# Shaping a minibinder against a Mobiluncus HIRAN domain-containing protein

The target, a HIRAN domain-containing protein from Mobiluncus (possibly a single domain of it): MGFMKKLGKAIEKAAKEAEKQSKQNAKQNARLEMEANPEAFTIAGASYRQSAFRQFAKESGCDRSGKRIRVKVVLMPEPDNPKDPDAIAVFTPRMQQLGYIPADMTAYIHAKIPPINRKQTWKITATAELYWWKNLYLVNIWS

The starting binder, a 78-residue minibinder: SSLLDTARELVEKLEEAGFDDASDEEKQELVDKAAIEIAVSNPDIGWLFVMLTTDDDGNYQIVVTDPEDGSVVTVTFS

In silico complex, binder last:
Amino acid sequence: MGFMKKLGKAIEKAAKEAEKQSKQNAKQNARLEMEANPEAFTIAGASYRQSAFRQFAKESGCDRSGKRIRVKVVLMPEPDNPKDPDAIAVFTPRMQQLGYIPADMTAYIHAKIPPINRKQTWKITATAELYWWKNLYLVNIWS
Amino acid sequence: SSLLDTARELVEKLEEAGFDDASDEEKQELVDKAAIEIAVSNPDIGWLFVMLTTDDDGNYQIVVTDPEDGSVVTVTFS
């Protein structure tokens, strides 16, 4: 068996393994999306941070009519949080804290992060809606 | 625009900001700032994950991910 036949078989095997891995990754993605794909959720702890919300509303043109304004927010995992190492804080683009991802939604967000085995602080941007509801500003994040 | 276009814009912003000459701590700050600026300026980007890491040889990598379709663009600096 010549060198070119051995090389051709090795290339074919590598291509098959890459395709198998890609299909497995796509199936994993679809499963995670089905398990944790709510239409939208409201961030927690907004009531304690309304001064940051008022500044964000001013910068974003959000009034008190209840009209929803599309905004960007920054999600930052808190792995050193002693009460909840899965906690994810939510900030404005100017890094003022607005609240937290609800505890029952943190697994969904963590599942979106690529599995990289290094200790790093992550920042994730997401599109959200800012609005006034009754007596406070709130932010909803779409999944 | 595509995830590749987003990664290209990110790399251009980092080069303009002096990423190559920055300290390790400054490199992370530059990446975070550039990623936020790109997300804010591009309303069509829903979710954007940007990560600074190193490969097994110690080269810096920028990993850009679109979690909706699972696509990943990795840029390695050598």
């Amino acid at each position: 068996m010549g060198f070119m036949k051995k090389l051709g078989k090795a290339i074919e095997k590598a291509a098959k393994e890459a395709e198998k891995q890609s299909k497995q990754n796509a199936k994993q993605n679809a499963r995670l999306e089905m398990e944790a794909n709510p239409e939208a959720f409201t961030i927690a702890g907004a009531s304690y941070r309304q001064s940051a919300f008022r500044q964000f509303a001013k910068e974003s043109g959000c009034d008190r009519s209840g009209k929803r304004i599309r905004v960007k927010v920054v999600l930052m995992p808190e792995p050193d949080n002693p009460k909840d190492p899965d906690a994810i804080a939510v900030f404005t683009p100017r890094m003022q804290q607005l609240g937290y991802i609800p505890a029952d939604m943190t697994a969904y967000i963590h599942a979106k992060i690529p599995p990289i085995n290094r200790k790093q602080t992550w920042k994730i941007t997401a599109t959200a809606e800012l609005y006034w509801w009754k007596n406070l500003y709130l932010v909803n994040i779409w999944s | 625009s595509s995830l590749l276009d987003t990664a290209r814009e990110l790399v251009e912003k980092l080069e303009e900001a002096g990423f190559d000459d920055a300290s390790d701590e400054e490199k992370q700050e530059l990446v975070d700032k550039a990623a936020i600026e790109i997300a804010v300026s591009n309303p069509d980007i829903g979710w954007l994950f940007v990560m600074l890491t190193t490969d097994d040889d110690g080269n810096y990598q920028i990993v850009v991910t679109d979690p909706e379709d699972g696509s990943v663009v990795t840029v390695t600096f050598s």

The site centers on a target strand running from Ile124 to Thr127, which pairs with the binder's backbone at Gly46 and Leu48. The binder's second helix lies against target Lys72, Val74, Pro93 and Lys123, while its first strand reaches a largely nonpolar surface that includes target Leu75, Ile109, Pro114 and Ile141.

All structures and binding effects here are computed, not measured, and may be mistaken. Each variant makes changes to the incumbent, the best binder so far, and is compared with it.

## The first strand and its neighbors

Variant 1. If we make E68D, do we lose affinity?

Result: No, predicted affinity is kept. Glu68, in a binder loop, has no stable contact with the target, whereas the shorter Asp68 forms a salt bridge with target Lys112. A surface ion pair may gain little over leaving both charges in water. The starting design remains the incumbent.

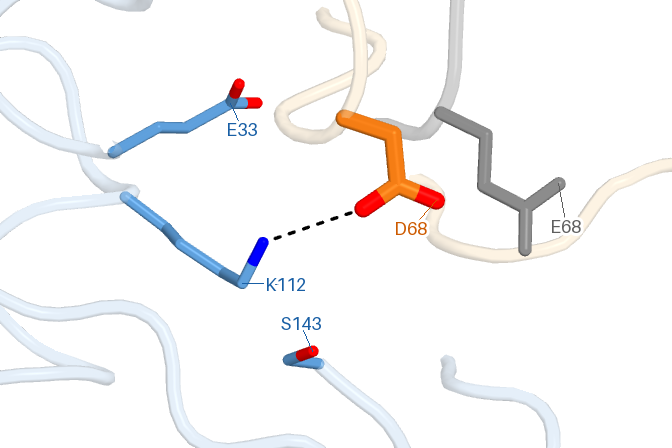
E68D near target Glu33, Lys112 and Ser143, with the old side chain gray, the new one orange and target residues blue. Dashes in these pictures mark polar contacts in a single prediction; the text goes by what most predictions agree on, which may be fewer bonds.

Variant 2. What effect does D20E/F49M have on affinity for the target?

Result: Predicted affinity rises sharply. Binder position 20 makes no lasting contact with either side chain. In the first strand, Phe49 rests on target Pro114 and Ile124; Met49 keeps these and adds Ile113, Asn117 and Trp122. Binder Pro67 also reaches target Ile124. A flexible chain plausibly follows this surface better than a rigid ring, although the two changes are not tested separately. Both enter the incumbent.

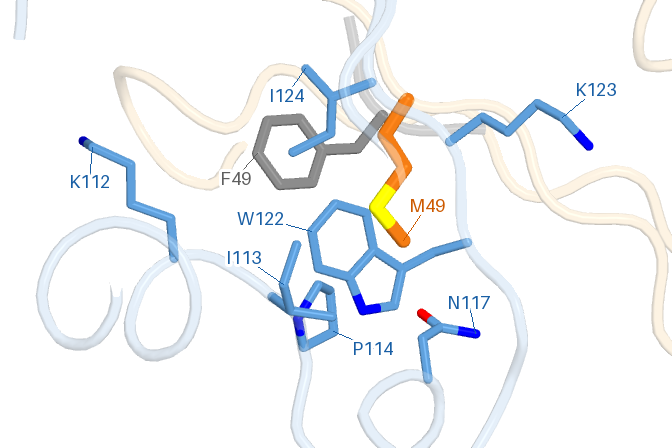
F49M among target Ile113, Pro114, Asn117, Trp122 and Ile124.

Variant 3. Is I45N/W47S harmful or helpful to the complex?

Result: Very harmful, by prediction. Binder Trp47 lies against target Leu75, Ile109, Ile124, Ala126 and Ile141 and hydrogen-bonds to the backbone of Trp142. Ser47 only grazes the area. In the preceding loop, Asn45 keeps the backbone hydrogen bond from Ile45 to target Lys72 but loses the one to Thr127. Emptying a hydrophobic pocket is the likeliest cost, though both changes may contribute. Neither is kept.

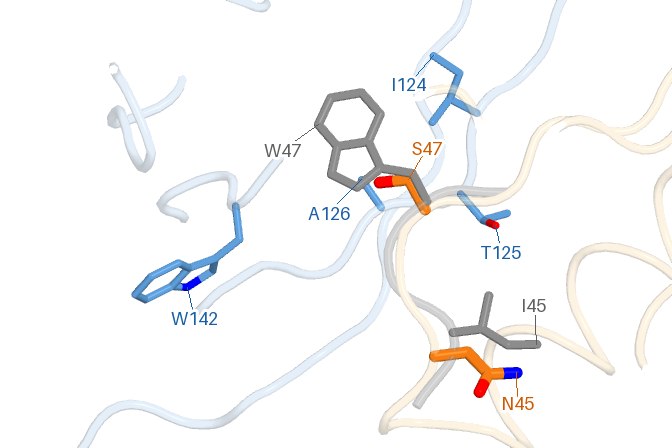
W47S and I45N with target Ile124, Thr125, Ala126 and Trp142, the old binder overlaid on the new pose.

## The second helix and the surface around target Pro114

Variant 4. Does D32E/V40Y/I45L cost us affinity?

Result: Yes, predicted affinity falls. In the binder's second helix, Glu32 still touches target Lys123 but lacks the salt bridge that Asp32 makes. Tyr40 meets target Lys72 and Pro93 as valine does, and Leu45 preserves the loop's backbone hydrogen bonds. Despite new backbone bonds along the strand, binder Trp47 loses target Ile141 and Met49 loses Asn117. No single change can be blamed, and the incumbent stands.

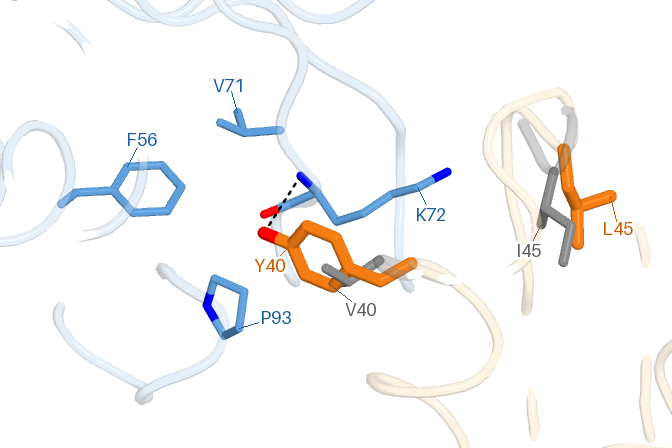
V40Y and I45L near target Val71, Lys72 and Pro93, the old binder overlaid on the new pose.

Variant 5. How does M49Q/M51K/P67F affect affinity?

Result: Affinity is predicted to decrease. Of the target residues around binder Met49, Gln49 retains only Ile124. Further along the strand, Met51 touches target Asn117, Gln120 and Trp122, while Lys51 touches only Gln120. Phe67 extends its loop's contact from target Ile124 to Lys112, Ile113 and Pro114, but this apparently cannot offset trading the methionines for polar side chains. The variant is set aside.

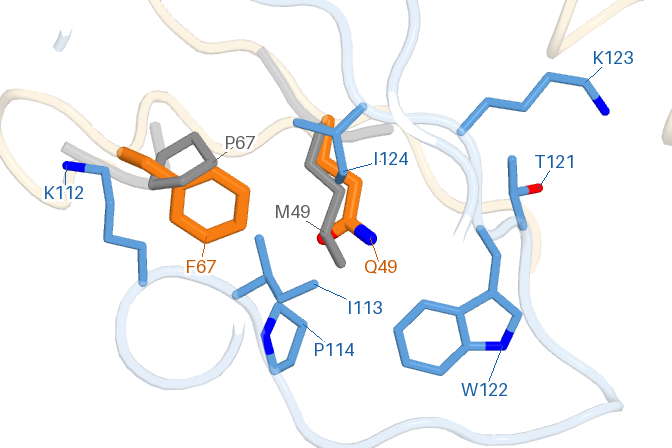
M49Q and P67F beside target Lys112, Ile113, Pro114 and Ile124.

Variant 6. Does D32L/L48S/P67A help or harm the complex?

Result: Neither; the prediction is roughly neutral. Leu32 touches target Lys123 without a salt bridge, and Ala67 gives up target Ile124 and merely brushes Lys112. Ser48 pairs with target Thr125 just as Leu48 does, since that bond joins backbone to backbone. The binder shifts, and its Gln28 gains hydrogen bonds to target Gln120 and Lys123, perhaps balancing the losses. The incumbent is unchanged.

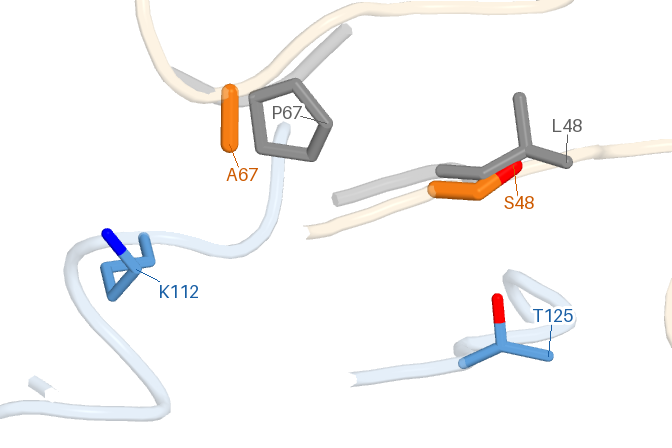
L48S and P67A with target Lys112 and Thr125, the old binder overlaid on the new pose.

Variant 7. If we make A39Y/V40E/P67W, is affinity lost?

Result: Yes, predicted affinity drops steeply. In the incumbent, Ala39 sits against target Thr125, Val40 against Lys72 and Pro93, and Pro67 against Ile124. The variant cannot be placed reliably on the target, so its contacts are unknown. Added bulk at 39 or 67, or a charge at 40, could each disturb the fit. All are discarded.

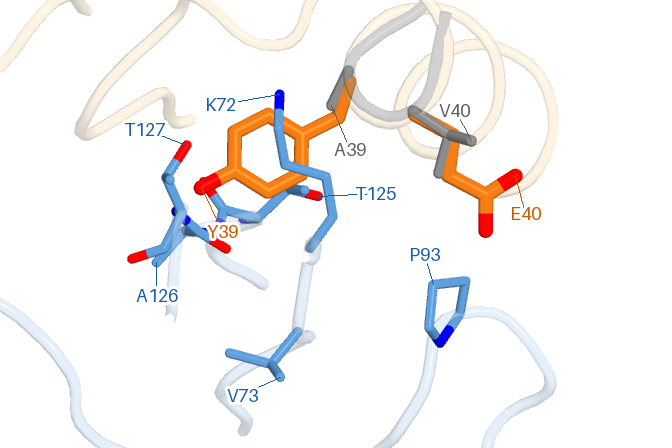
A39Y and V40E near target Lys72, Pro93 and Thr125, the variant overlaid on the earlier design's pose.

Variant 8. What does M49V/M51Y do to affinity?

Result: Modelled affinity decreases. Val49 holds target Pro114 and Ile124 but falls short of Ile113, Asn117 and Trp122. Tyr51 keeps target Trp122 and trades Asn117 and Gln120 for Pro114, while binder Pro67 loses Ile124. Valine is nonpolar like methionine, so reach may matter too, though the tyrosine could share the blame. Both methionines stay.

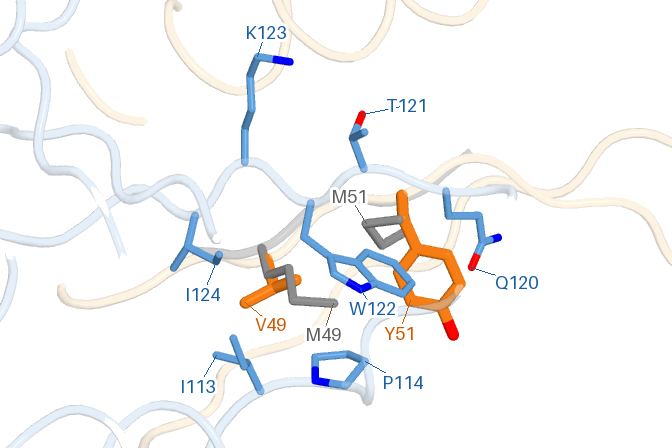
M49V and M51Y among target Ile113, Pro114, Gln120, Trp122 and Ile124.

Variant 9. Is A39L helpful or harmful?

Result: It is predicted to be severely harmful. Binder Ala39 nestles against target Thr125, with a backbone hydrogen bond to Lys72. With leucine there, no dependable bound arrangement emerges. This lone change suggests that the helix runs too close to the target to admit a larger side chain, which could also account for variant 7. Alanine stays.

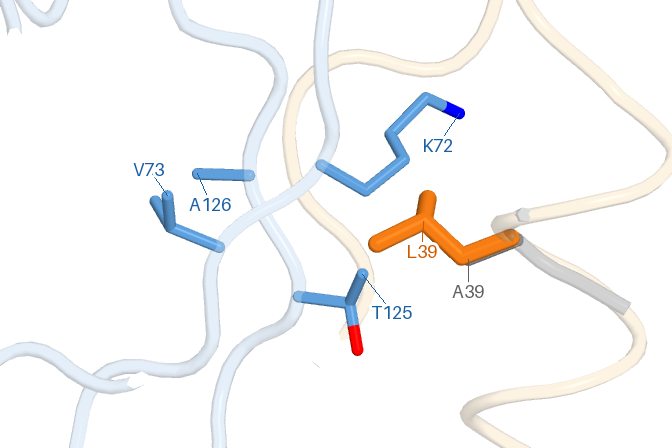
A39L beside target Lys72, Val73, Thr125 and Ala126, the variant overlaid on the earlier design's pose.

Variant 10. Do we give up affinity with M49H?

Result: Yes, computed affinity falls. Binder His49 hydrogen-bonds to target Asn117 and keeps Trp122 and Ile124, but loses methionine's contacts with Ile113 and Pro114. Binder Pro67 also parts from target Ile124. The new hydrogen bond seems a poor exchange for nonpolar packing, and Met49 is retained.

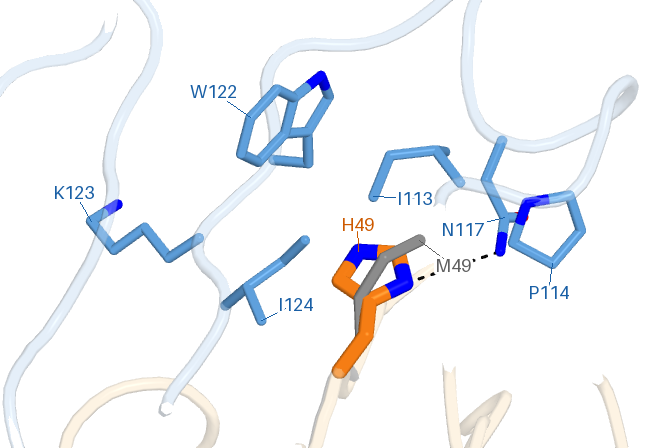
M49H among target Ile113, Pro114, Asn117, Trp122 and Ile124.

Variant 11. What is the effect of I36Y on affinity?

Result: Predicted affinity decreases greatly. Ile36, in the binder's second helix, fits against target Val74 and Pro93; Tyr36 touches only Pro93. Binder Val40 also loses Pro93, and Asn42 loses its backbone hydrogen bond to target Lys72. The large ring probably keeps the helix from seating closely. Isoleucine stays.

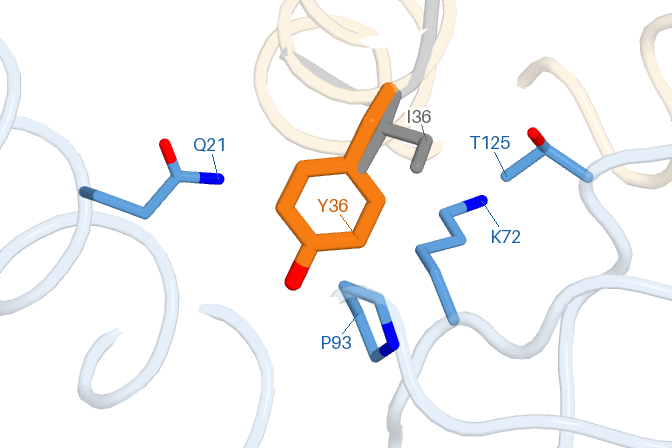
I36Y near target Lys72, Pro93 and Thr125, the old binder overlaid on the new pose.

Variant 12. Is the complex helped or harmed by A39E/T65V?

Result: Badly harmed, according to the prediction. Glu39 gains a salt bridge with target Lys72 and a hydrogen bond to Thr125. In the binder's second strand, Val65 adds target Trp122 to threonine's contact with Pro114. Yet binder Trp47 loses target Leu75 and Ile141, and Asp32 loses its salt bridge. As with leucine and tyrosine, crowding at 39 may displace the binder, though T65V is not tested alone. Neither change is kept.

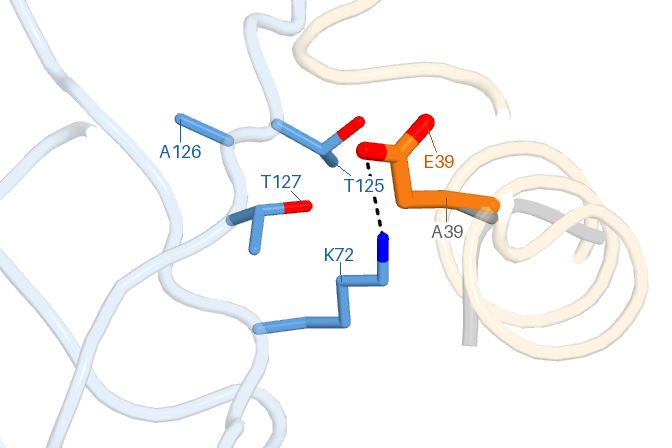
A39E beside target Lys72, Thr125, Ala126 and Thr127, the old binder overlaid on the new pose.

## The binder's loops and the flanks of the site

Variant 13. If we make P67L, do we lose affinity?

Result: No, we are predicted to gain it. Both proline and leucine in this binder loop rest on target Ile124, and backbone hydrogen bonds from binder Ala39, Asn42 and Ile45 are actually lost. The contacts therefore do not explain the gain; leucine may fit Ile124 more snugly or let the loop relax. P67L joins the incumbent.

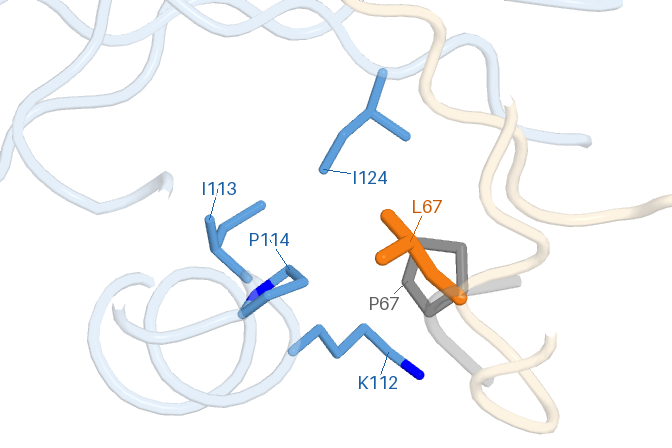
P67L near target Lys112, Ile113, Pro114 and Ile124.

Variant 14. How does affinity respond to D32Q/M51F/L67P?

Result: Predicted affinity falls a long way. Gln32 loses the salt bridge and scarcely reaches target Lys123. Phe51 keeps target Gln120 but exchanges Trp122 for Asn117, and Pro67 touches target Lys112 as well as Ile124. The binder shifts, and its first helix gains contacts with target Leu7, Ile11 and Ala15. The salt bridge alone is a doubtful explanation, since variant 6 tolerates its loss. The incumbent holds.

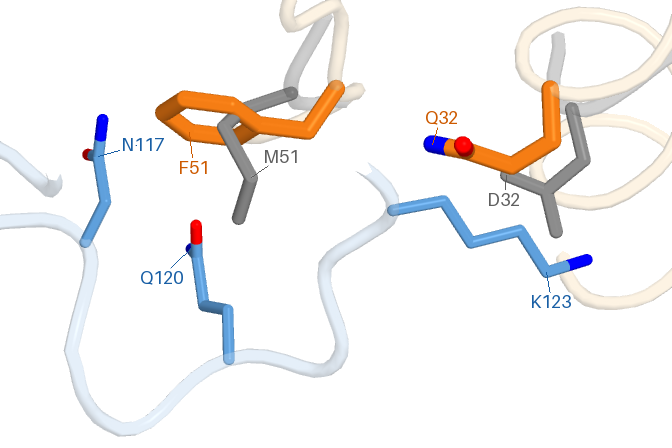
M51F and D32Q with target Asn117, Gln120 and Lys123, the old binder overlaid on the new pose.

Variant 15. Is S2L/P43W/S78M harmful or helpful?

Result: Helpful, by prediction. Binder positions 2 and 78 have no persistent target contact before or after. In the loop following the second helix, Pro43 only skims target Lys72 and Thr127, whereas Trp43 spreads across Arg70, Val71, Lys72 and Thr127. Binder Asn42 regains its backbone hydrogen bond to Lys72. A broad ring suits the long aliphatic stems of arginine and lysine, making tryptophan the probable, but unproven, source of the gain. All three changes are carried forward.

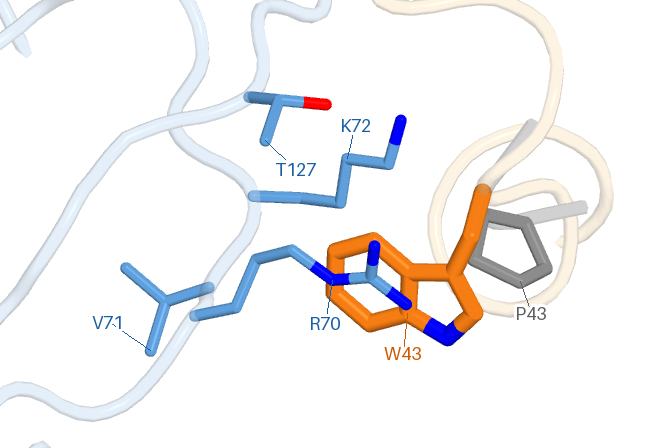
P43W beside target Arg70, Val71, Lys72 and Thr127, the old binder overlaid on the new pose.

Variant 16. If we now make L67P alone, does affinity suffer?

Result: Yes, predicted affinity plunges. Binder Pro67 keeps target Ile124 and adds Lys112, while binder Met49 gains Ile124 and Trp43 loses Thr127. These modest differences hardly explain so large a drop. Still, the outcome agrees with variant 13 and suggests that proline contributes to the loss in variant 14. Leu67 stays.

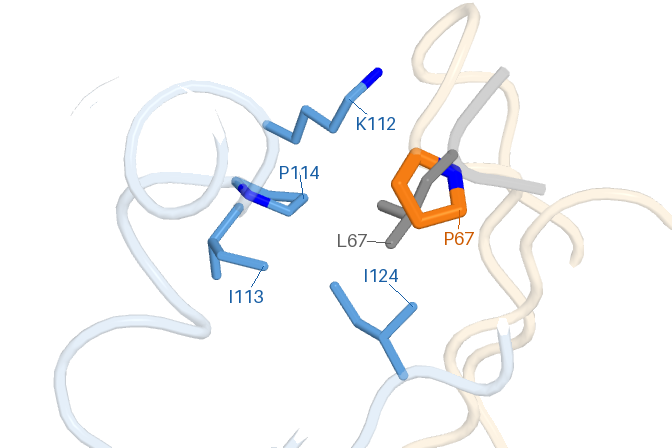
L67P near target Lys112, Ile113, Pro114 and Ile124.

Variant 17. What effect does L4F/M49G have on affinity?

Result: Affinity is expected to decrease. In the binder's first helix, Leu4 touches target Ala15, but Phe4 finds no regular partner. Gly49 abandons methionine's contacts with target Ile113, Pro114 and Asn117. New contacts from binder Val50, Thr53 and Val63 apparently do not compensate, although the two changes cannot be weighed separately. The incumbent is retained.

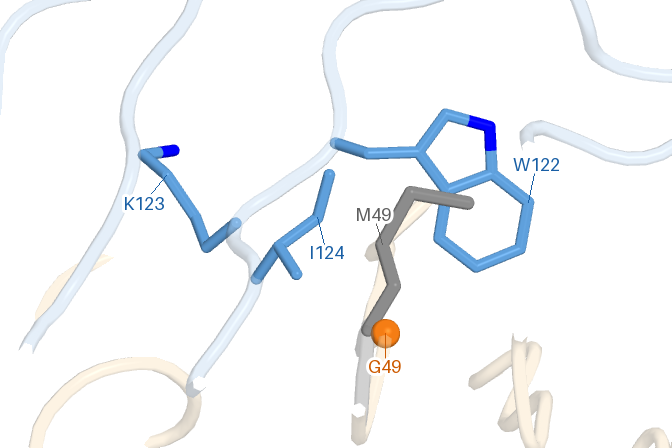
M49G near target Trp122, Lys123 and Ile124, the old binder overlaid on the new pose.

## What this target wants from a binder

The best design is variant 15, which carries S2L/D20E/P43W/F49M/P67L/S78M and is predicted to bind far better than the start, with a confidently modelled interface.

Its sequence: SLLLDTARELVEKLEEAGFEDASDEEKQELVDKAAIEIAVSNWDIGWLMVMLTTDDDGNYQIVVTDLEDGSVVTVTFM

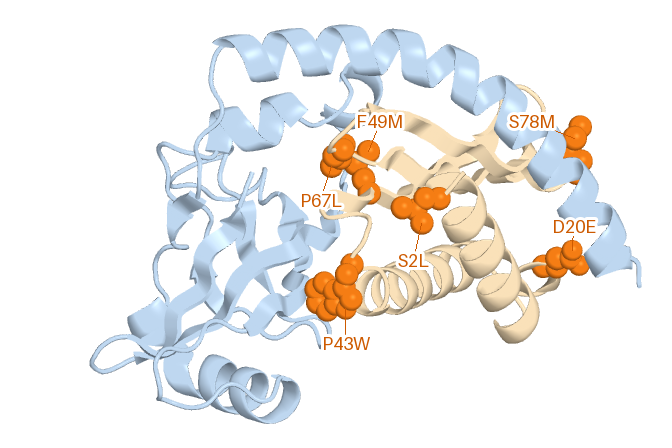
The whole final complex, with the target pale blue, the binder pale orange and side chains that differ from the start shown as orange spheres.

The predictions favor a binder that pairs its backbone with target Thr125 and Thr127 through positions 48 and 46, and seats a large aromatic, Trp47, among target Leu75, Ile109, Ile124, Ala126 and Ile141. Beside it they favor long, flexible, nonpolar side chains: Met49 against target Ile113, Pro114 and Asn117, and, less certainly, Met51 against Gln120 and Trp122. In the loops they prefer leucine to proline at 67, next to target Ile124, and probably a broad ring at 43, over target Arg70 and Lys72.

The second helix appears to need a close fit, with tiny Ala39 against target Thr125 and aliphatic Ile36 against Val74 and Pro93. The predictions argue against enlarging 39, putting tyrosine at 36, shrinking 47, or making 49 short, polar or aromatic. They also discourage trading that fit for a salt bridge or hydrogen bond, since those added at 39, 49 and 68 bring no predicted gain.